Nanobody variants against a Rap1a immunity protein domain-containing protein

The target was a Rap1a immunity protein domain-containing protein from Comamonadaceae.

Target sequence, possibly a single domain of the protein: MKLMFTIASAALLSAASLSFAAEPARFSKDEKALQKAVSDTEMCFHLAGEFNGDGSARDKEINRMQRKHCNKAGQQLLQKAYRANPQDARLYPAVLMLNSLTTEFLPKAEVARLCAASKTELVCP

Starting nanobody (VHH), numbered sequentially rather than by an antibody scheme: QLQLVESGGGLVQAGGSMRLSCAASRNIIDYAVGWHRQAPGKQRELVAKIMRGLTFYADSVKGRFTISRDNTKNTVYLQMNSLKVEDTAVYYCAAWDIDDYDYYWGQGTQVTVSS

In silico complex, binder last:
């Protein structure tokens, strides 16, 4: 998990020079709740499967982070924002991740469309 | 109860390939599945997962390992290519329902990569 934050710093550097670039400036000040919902959903996805089942301090930290980031209100806000504007490509990685975290809500054709538009960030079906 | 059984581990030279299998005792189509590994003296770590067809890989294995599943056989696979000595570990198959956080684990299979 700490490696993901270090990678995010390297990814910001990579985004400036390579594939990604401008994640920080993509949401306006009026979109703070949406930006948080996107960030929380992505973190929730990456936390899934990190639990080791051994009762360690790490497992307790994973559980704490899951409680913080895997919240239904943010997930519902993200889904609503996507339904209101399905062409908002900023939301596509998080919407794909959400579709994997909950009861499936996207048709297969829509998953394919979002995957094609999201380029190389995720390995899609 | 869901039971998972890993197979396919063993000894392989660096640069080689190996395929692990994880057989489930029943249909797991509604579960997320993953492969974890634990090297001596280290904590267990997730190396690959499939969640409703979406896959993710740890940076240390990206491009070398491929997770896949065959729902008709209730089996999950980990194809490991370009193996390195640091890939030496016990590999565990896991399945879980994200909403319930009920994790099911296999007993593990040893992978040893020699230089």
């Amino acid at each position: 998990m700490k490696l993901m934050f270090t990678i995010a710093s390297a990814a910001l550097l990579s985004a400036a020079s390579l594939s990604f670039a401008a994640e920080p400036a993509r949401f306006s000040k009026d979109e703070k709740a949406l930006q948080k919902a996107v960030s929380d959903t992505e973190m929730c996805f990456h936390l899934a499967g990190e639990f080791n089942g051994d009762g360690s301090a790490r497992d307790k930290e994973i559980n704490r982070m899951q409680r913080k980031h895997c919240n239904k209100a943010g997930q519902q806000l993200l889904q609503k924002a996507y339904r209101a504007n399905p062409q908002d490509a900023r939301l596509y990685p998080a919407v794909l991740m959400l579709n994997s975290l909950t009861t499936e809500f996207l048709p297969k054709a829509e998953v394919a469309r979002l995957c094609a538009a999201s380029k190389t960030e995720l390995v899609c079906p | 109860q869901l039971q998972l059984v890993e197979s396919g581990g063993g000894l392989v030279q660096a640069g080689g390939s190996m395929r692990l299998s994880c057989a489930a005792s029943r249909n797991i189509i509604d579960y997320a599945v993953g492969w974890h590994r634990q090297a001596p003296g280290k904590q267990r770590e997730l190396v690959a997962k499939i969640m409703r067809g979406l896959t993710f890989y740890a940076d240390s294995v990206k491009g070398r390992f491929t997770i896949s599943r065959d729902n008709t056989k209730n089996t999950v696979y980990l194809q490991m290519n370009s193996l390195k000595v640091e890939d030496t570990a016990v590999y565990y198959c896991a399945a879980w329902d994200i909403d319930d956080y009920d994790y099911y684990w296999g007993q593990g299979t040893q992978v040893t990569v020699s230089s």

All structures and effects on binding described here came from computation, not from measurement.

1. Changing Trp96 to Leu in the binder's CDR3 made the modelled interaction much weaker. In the starting design, the tryptophan had rested against Ala48 and Gly49 in a target loop. Such small residues leave the backbone exposed, and a broad, flat ring probably covered it better than a branched leucine could. The variant could not be placed reliably on the target, so the starting sequence remained the working design.

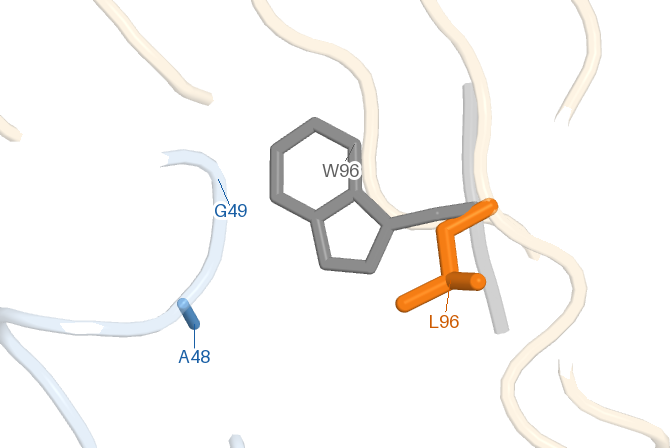
Trp96 to Leu, overlaid on the earlier pose, with the old side chain in gray, the new one in orange and target residues Ala48 and Gly49 in blue. Here and below, any dashes link polar atoms that lie close in one sampled model; the text counts only contacts that most of the models share.

2. With Met51 changed to Trp in CDR2, computed binding went down sharply, and the change was dropped. The methionine had fitted among the target's Phe45, Ala48, Ser100 and Leu101. No dependable pose emerged for the variant, but a site that accommodated a slim, flexible chain may have had no room for a rigid double ring.

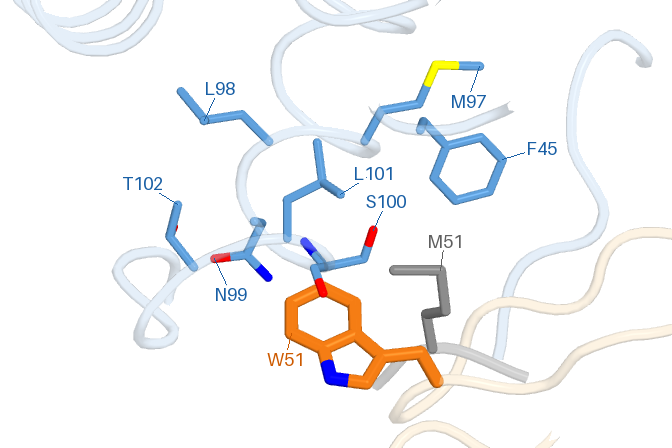
Met51 to Trp, overlaid on the earlier pose, with target Phe45 and the stretch from Met97 to Thr102.

3. Thr55 to Pro, also in CDR2, greatly weakened the modelled interaction and was not kept. The threonine had touched target Val123, and the two residues had shared a backbone-to-backbone hydrogen bond. Proline has no amide hydrogen and restricts the shape of the main chain, either of which could have disrupted that pairing. This remained an inference, because the variant's position on the target was uncertain.

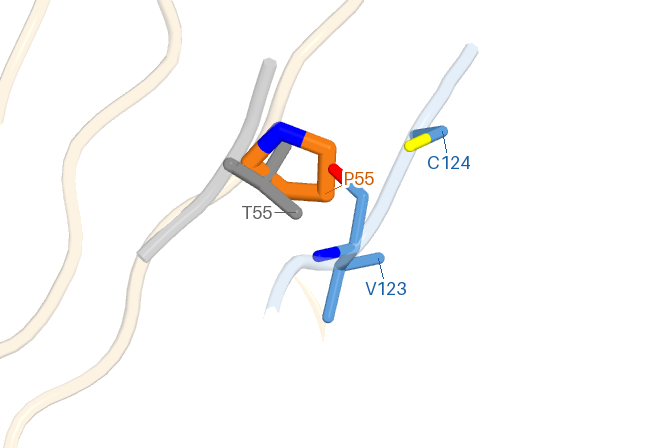
Thr55 to Pro, overlaid on the earlier pose beside target Val123 and Cys124.

4. The change of Trp96 to Ser in CDR3 sent computed binding far down, and the tryptophan stayed. Serine is small and polar, with little surface to offer the target's Ala48 and Gly49, and the variant had no trustworthy pose. Together with the leucine result, this suggested that the site depended on a large ring, which neither an aliphatic chain nor a hydroxyl could replace.

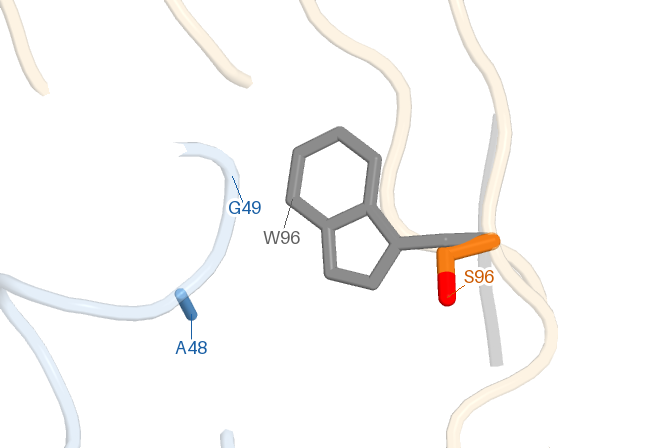
Trp96 to Ser, overlaid on the earlier pose beside target Ala48 and Gly49.

5. Changing Thr55 to Ala in CDR2 made the modelled interaction stronger, and this variant became the working design. Alanine kept the backbone hydrogen bond with target Val123 but gave up the threonine's packing against it. Next door, binder Leu54 lost contact with target Met97. These losses did not explain the gain, although the comparison with proline suggested that the main chain mattered more here than side-chain contact.

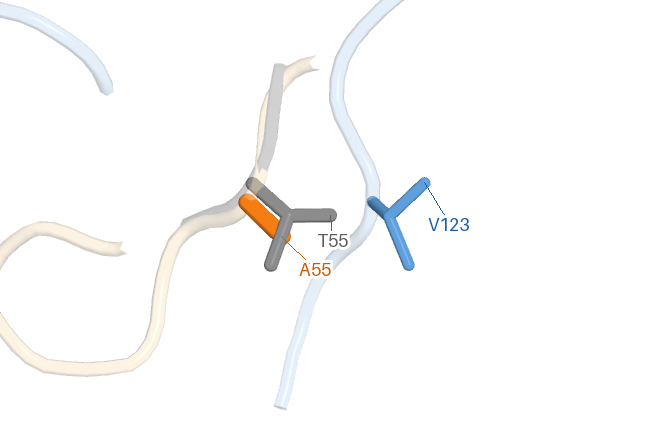
Thr55 to Ala, shown with target Val123.

6. With Tyr103 changed to Phe in CDR3, computed binding stayed about level, and the working design kept its tyrosine. Both rings lay against the target's Gly49 and Phe51, but only tyrosine formed a hydrogen bond to the Gly49 backbone. That bond apparently added little, as can happen when water serves a polar group about as well as its protein partner does.

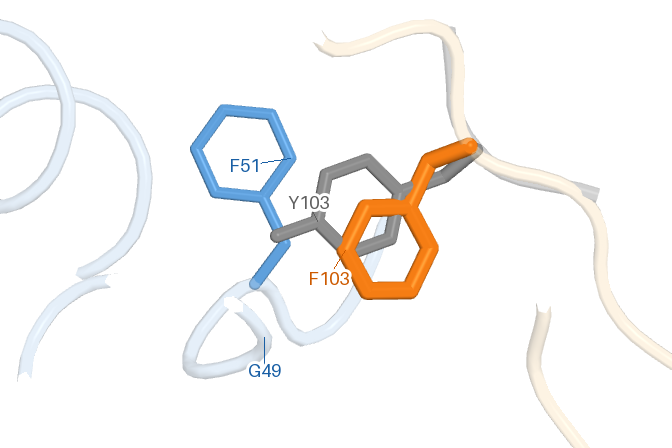
Tyr103 to Phe, with the earlier binder overlaid on the new pose near target Gly49 and Phe51.

7. Lys49 to Val in CDR2 brought a steep fall in computed binding and was set aside. The lysine had leaned on target Phe45 and formed hydrogen bonds to the backbone of both Phe45 and Ala48. A long chain tipped with an amino group is well suited to reaching backbone carbonyls, whereas valine's short side chain cannot donate a hydrogen bond. Losing this anchor was the likely cause, though the model settled on no reliable arrangement for the variant.

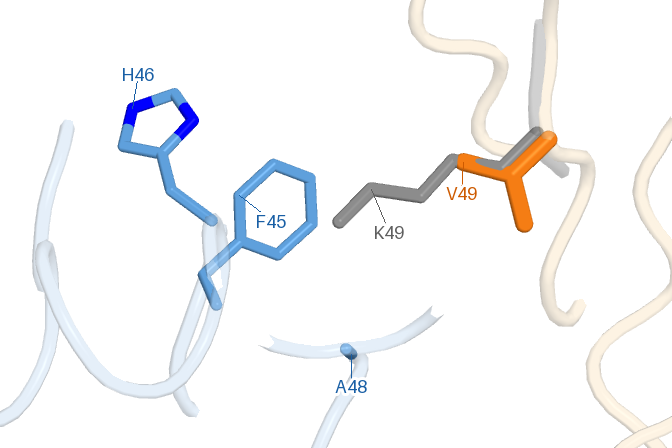
Lys49 to Val, overlaid on the earlier pose with target Phe45, His46 and Ala48.

8. The modelled interaction was essentially unchanged by Tyr103 to Met in CDR3, which was not adopted. Methionine still covered the target's Gly49 and Phe51, while the hydrogen bond to Gly49 disappeared, as did the contact between that glycine and binder Leu46. Along with the phenylalanine variant, this implied that a sizeable hydrophobic side chain was enough at this position, with or without a ring.

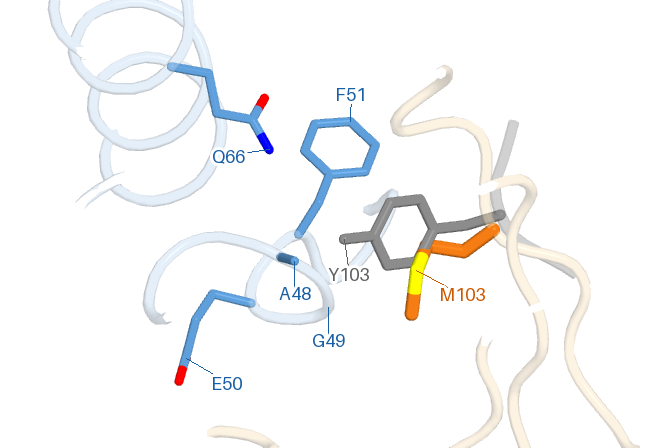
Tyr103 to Met, shown with target Ala48, Gly49, Glu50, Phe51 and Gln66.

9. This variant combined Phe56 to Thr in CDR2 with Trp96 to Arg and Tyr101 to Asn in CDR3. Its modelled interaction was far weaker, and none of the changes was carried forward. In the working design, Phe56 had contacted the target's Phe45, His46 and Glu121, Trp96 its Ala48 and Gly49, and Tyr101 its Gln66. All three aromatic side chains gave way to polar ones, and no convincing pose remained. The earlier results at position 96 made the loss of tryptophan a plausible contributor, but the effects could not be separated.

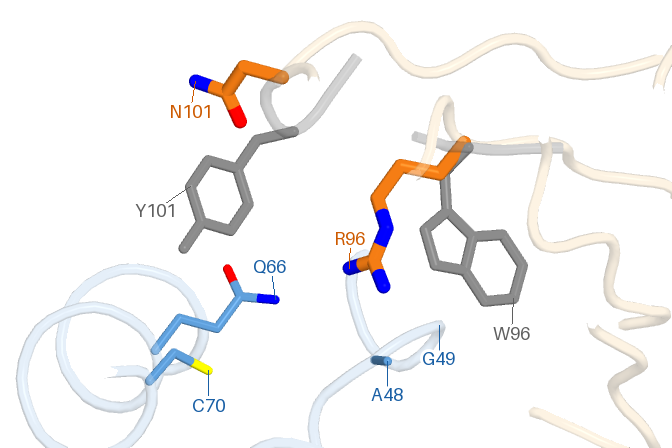
Trp96 to Arg and Tyr101 to Asn, overlaid on the earlier pose with target Ala48, Gly49, Gln66 and Cys70.

10. When Leu54 was changed to Lys in CDR2, computed binding dropped heavily, so the working design stood. The leucine had occupied a mostly nonpolar site formed by the target's Phe45, Leu96, Ser100, Leu122 and Cys124. The lysine's own contacts could not be assigned with confidence. Burying its charge there, with no acidic partner among those residues, would probably have been costly.

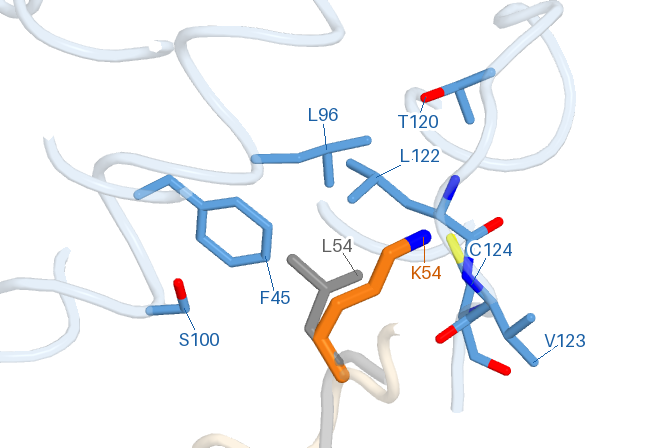
Leu54 to Lys, overlaid on the earlier pose among target residues including Phe45, Leu96, Ser100, Leu122 and Cys124.

11. Three CDR2 changes came together: Arg52 to Val, Leu54 to Ile and Tyr57 to Arg. Computed binding went down by a wide margin, and the set was discarded. Val52 still touched target Glu104 but lacked the arginine's contact with Ser100 and its hydrogen bond to the Thr102 backbone. Ile54 kept the target's Phe45, Ser100 and Leu122 but lost Leu96 and Cys124. Arg57 only grazed target Val123, on which the tyrosine had rested. Although binder Ile98 gained a contact with target Thr102, each changed position had lost some of its hold, and no single change could be blamed.

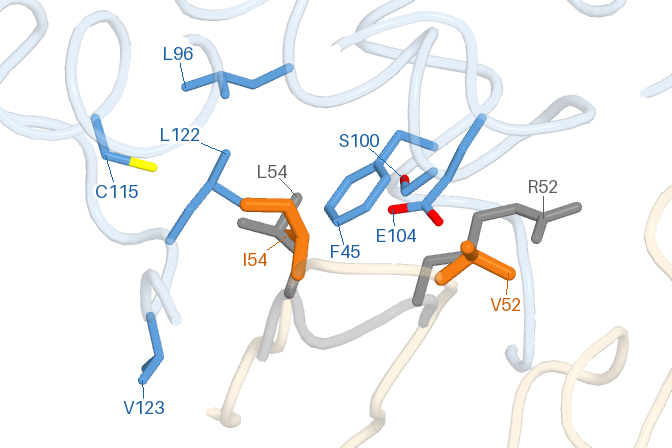
Leu54 to Ile and Arg52 to Val, shown with target residues including Phe45, Leu96, Ser100, Glu104 and Leu122.

12. Leu54 to Phe in CDR2 raised computed binding and joined Ala55 in the working design. The ring retained the leucine's contacts with the target's Leu96, Ser100, Leu122 and Cys124. It no longer touched Phe45 but reached Val111 and Pro125. A larger nonpolar side chain seemed to fill this hydrophobic site more completely, a reading that also fitted the result with lysine and the reduced contacts of isoleucine.

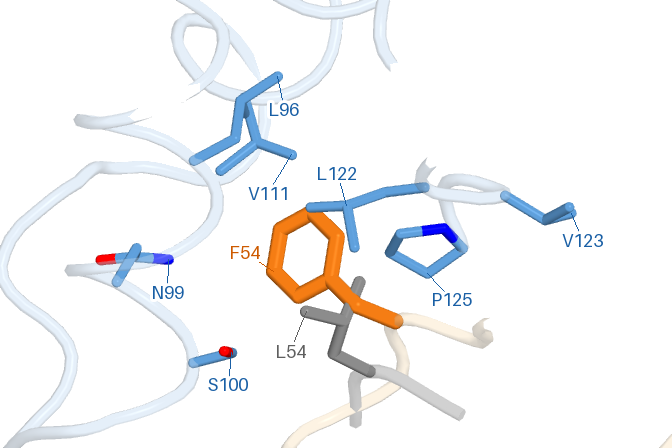
Leu54 to Phe, shown with target residues including Leu96, Ser100, Val111, Leu122 and Pro125.

13. Lys49 to Val was tried again, now alongside Phe54, and the modelled interaction again became much weaker. As before, valine could not supply the lysine's hydrogen bonds to the backbone of target Phe45 and Ala48, and the variant's placement was unreliable. The new packing at position 54 evidently did not compensate, and the lysine was retained.

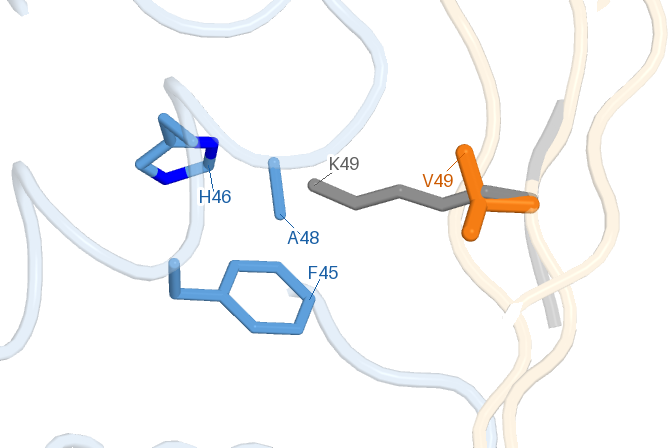
Lys49 to Val, overlaid on the preceding design's pose near target Phe45, His46 and Ala48.

14. This variant combined Phe56 to His and Tyr57 to Phe in CDR2 with Tyr101 to Gln in CDR3. The modelled interaction grew stronger, and all three changes entered the working design. His56 stayed against the target's Phe45 and Glu121, exchanged contact with His46 for Leu122, and added a hydrogen bond to Glu121. Phe57 lay on target Val123 as the tyrosine had. Gln101 formed a hydrogen bond to target Gln66, where Tyr101 had by this stage only brushed Cys44, Gln66 and Cys70. Elsewhere, binder Leu46 picked up a contact with target Glu50, and binder Met51 with target Leu101. The new hydrogen bonds offered a plausible explanation, but none of the changes was tested alone.

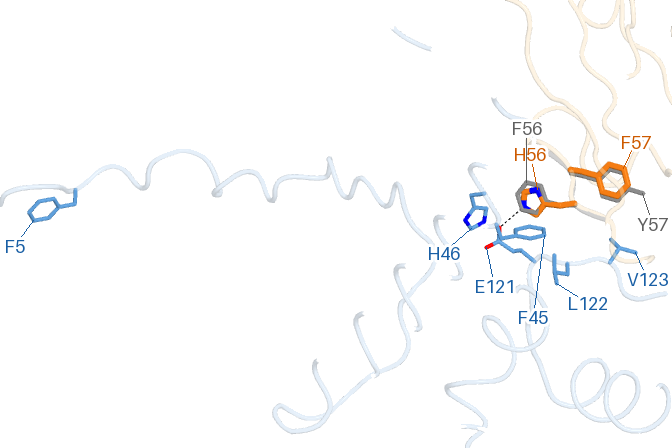
Phe56 to His and Tyr57 to Phe, shown with target residues including Phe45, His46, Glu121, Leu122 and Val123.

15. Changing Ile98 to Phe in CDR3 left computed binding about where it was, and the isoleucine stayed. Either side chain rested against target Leu101. The larger ring found no additional partner, which may be why the extra bulk brought no benefit.

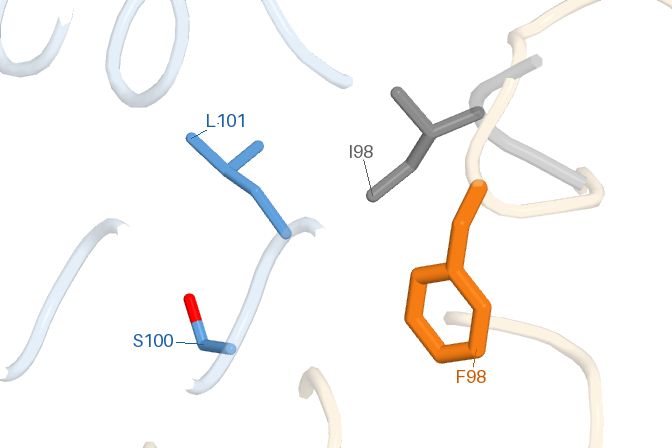
Ile98 to Phe, shown with target Ser100 and Leu101.

16. With Lys49 changed to Trp in CDR2, the modelled interaction weakened severely, and the change was rejected. No reliable pose showed where the ring would sit, but it probably could not reproduce the lysine's hydrogen bonds to the backbone of target Phe45 and Ala48. Since both a small and a large hydrophobic replacement had fared badly, lysine's slender reach and amino group appeared to be what mattered.

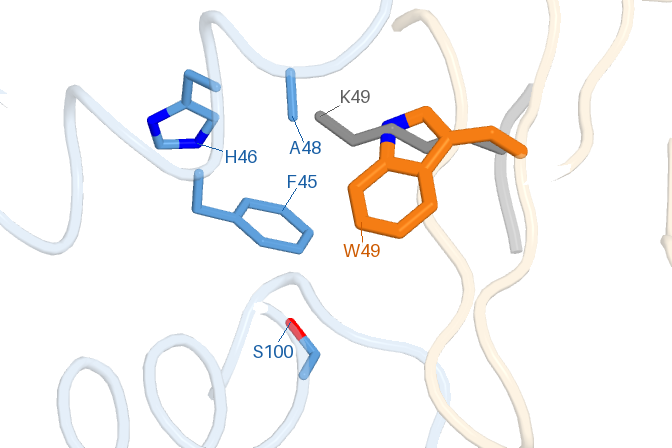
Lys49 to Trp, overlaid on the earlier pose with target Phe45, His46, Ala48 and Ser100.

The best design overall was variant 14, which carried Leu54 to Phe, Thr55 to Ala, Phe56 to His, Tyr57 to Phe and Tyr101 to Gln. Its computed binding was far above that of the starting design, and its interface was predicted with confidence.

Final nanobody sequence: QLQLVESGGGLVQAGGSMRLSCAASRNIIDYAVGWHRQAPGKQRELVAKIMRGFAHFADSVKGRFTISRDNTKNTVYLQMNSLKVEDTAVYYCAAWDIDDQDYYWGQGTQVTVSS

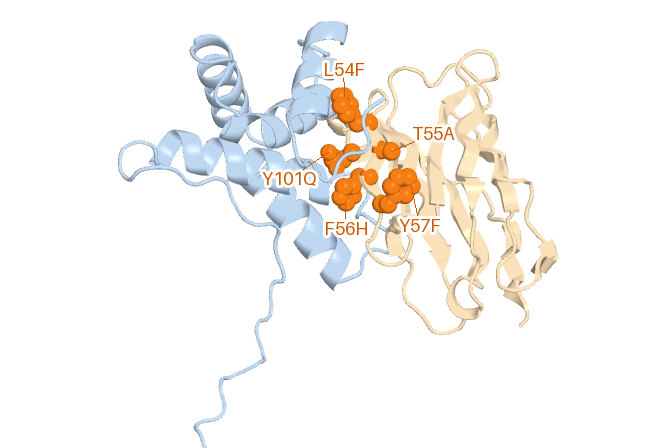
The whole final complex, with the target in pale blue, the binder in pale orange and the side chains that differ from the start as orange spheres.

The predictions favored a binder whose CDR2 carried much of the interface. Lys49 bonded to the target backbone at Phe45 and Ala48, flexible Met51 fitted beside it, and Arg52 reached the backbone of target Thr102. Position 54 did best with a large nonpolar ring in the site around the target's Leu96, Val111 and Leu122, and position 55 with a small residue that preserved the backbone pairing with target Val123. Hydrogen-bonding His56 and Gln101, facing target Glu121 and Gln66, were favored as a set with Phe57.

The target loop from Ala48 to Asn52 was covered by binder Trp96 and Tyr103, supported by framework residues His36, Arg44, Leu46 and Trp105. The predictions favored keeping the broad ring at binder position 96, while positions 98 and 103 tolerated the other hydrophobic side chains tried. The changes to avoid for computed binding were replacing Lys49 or Trp96, putting a bulky ring at 51, a charge at 54 or proline at 55, and combining Val52, Ile54 and Arg57.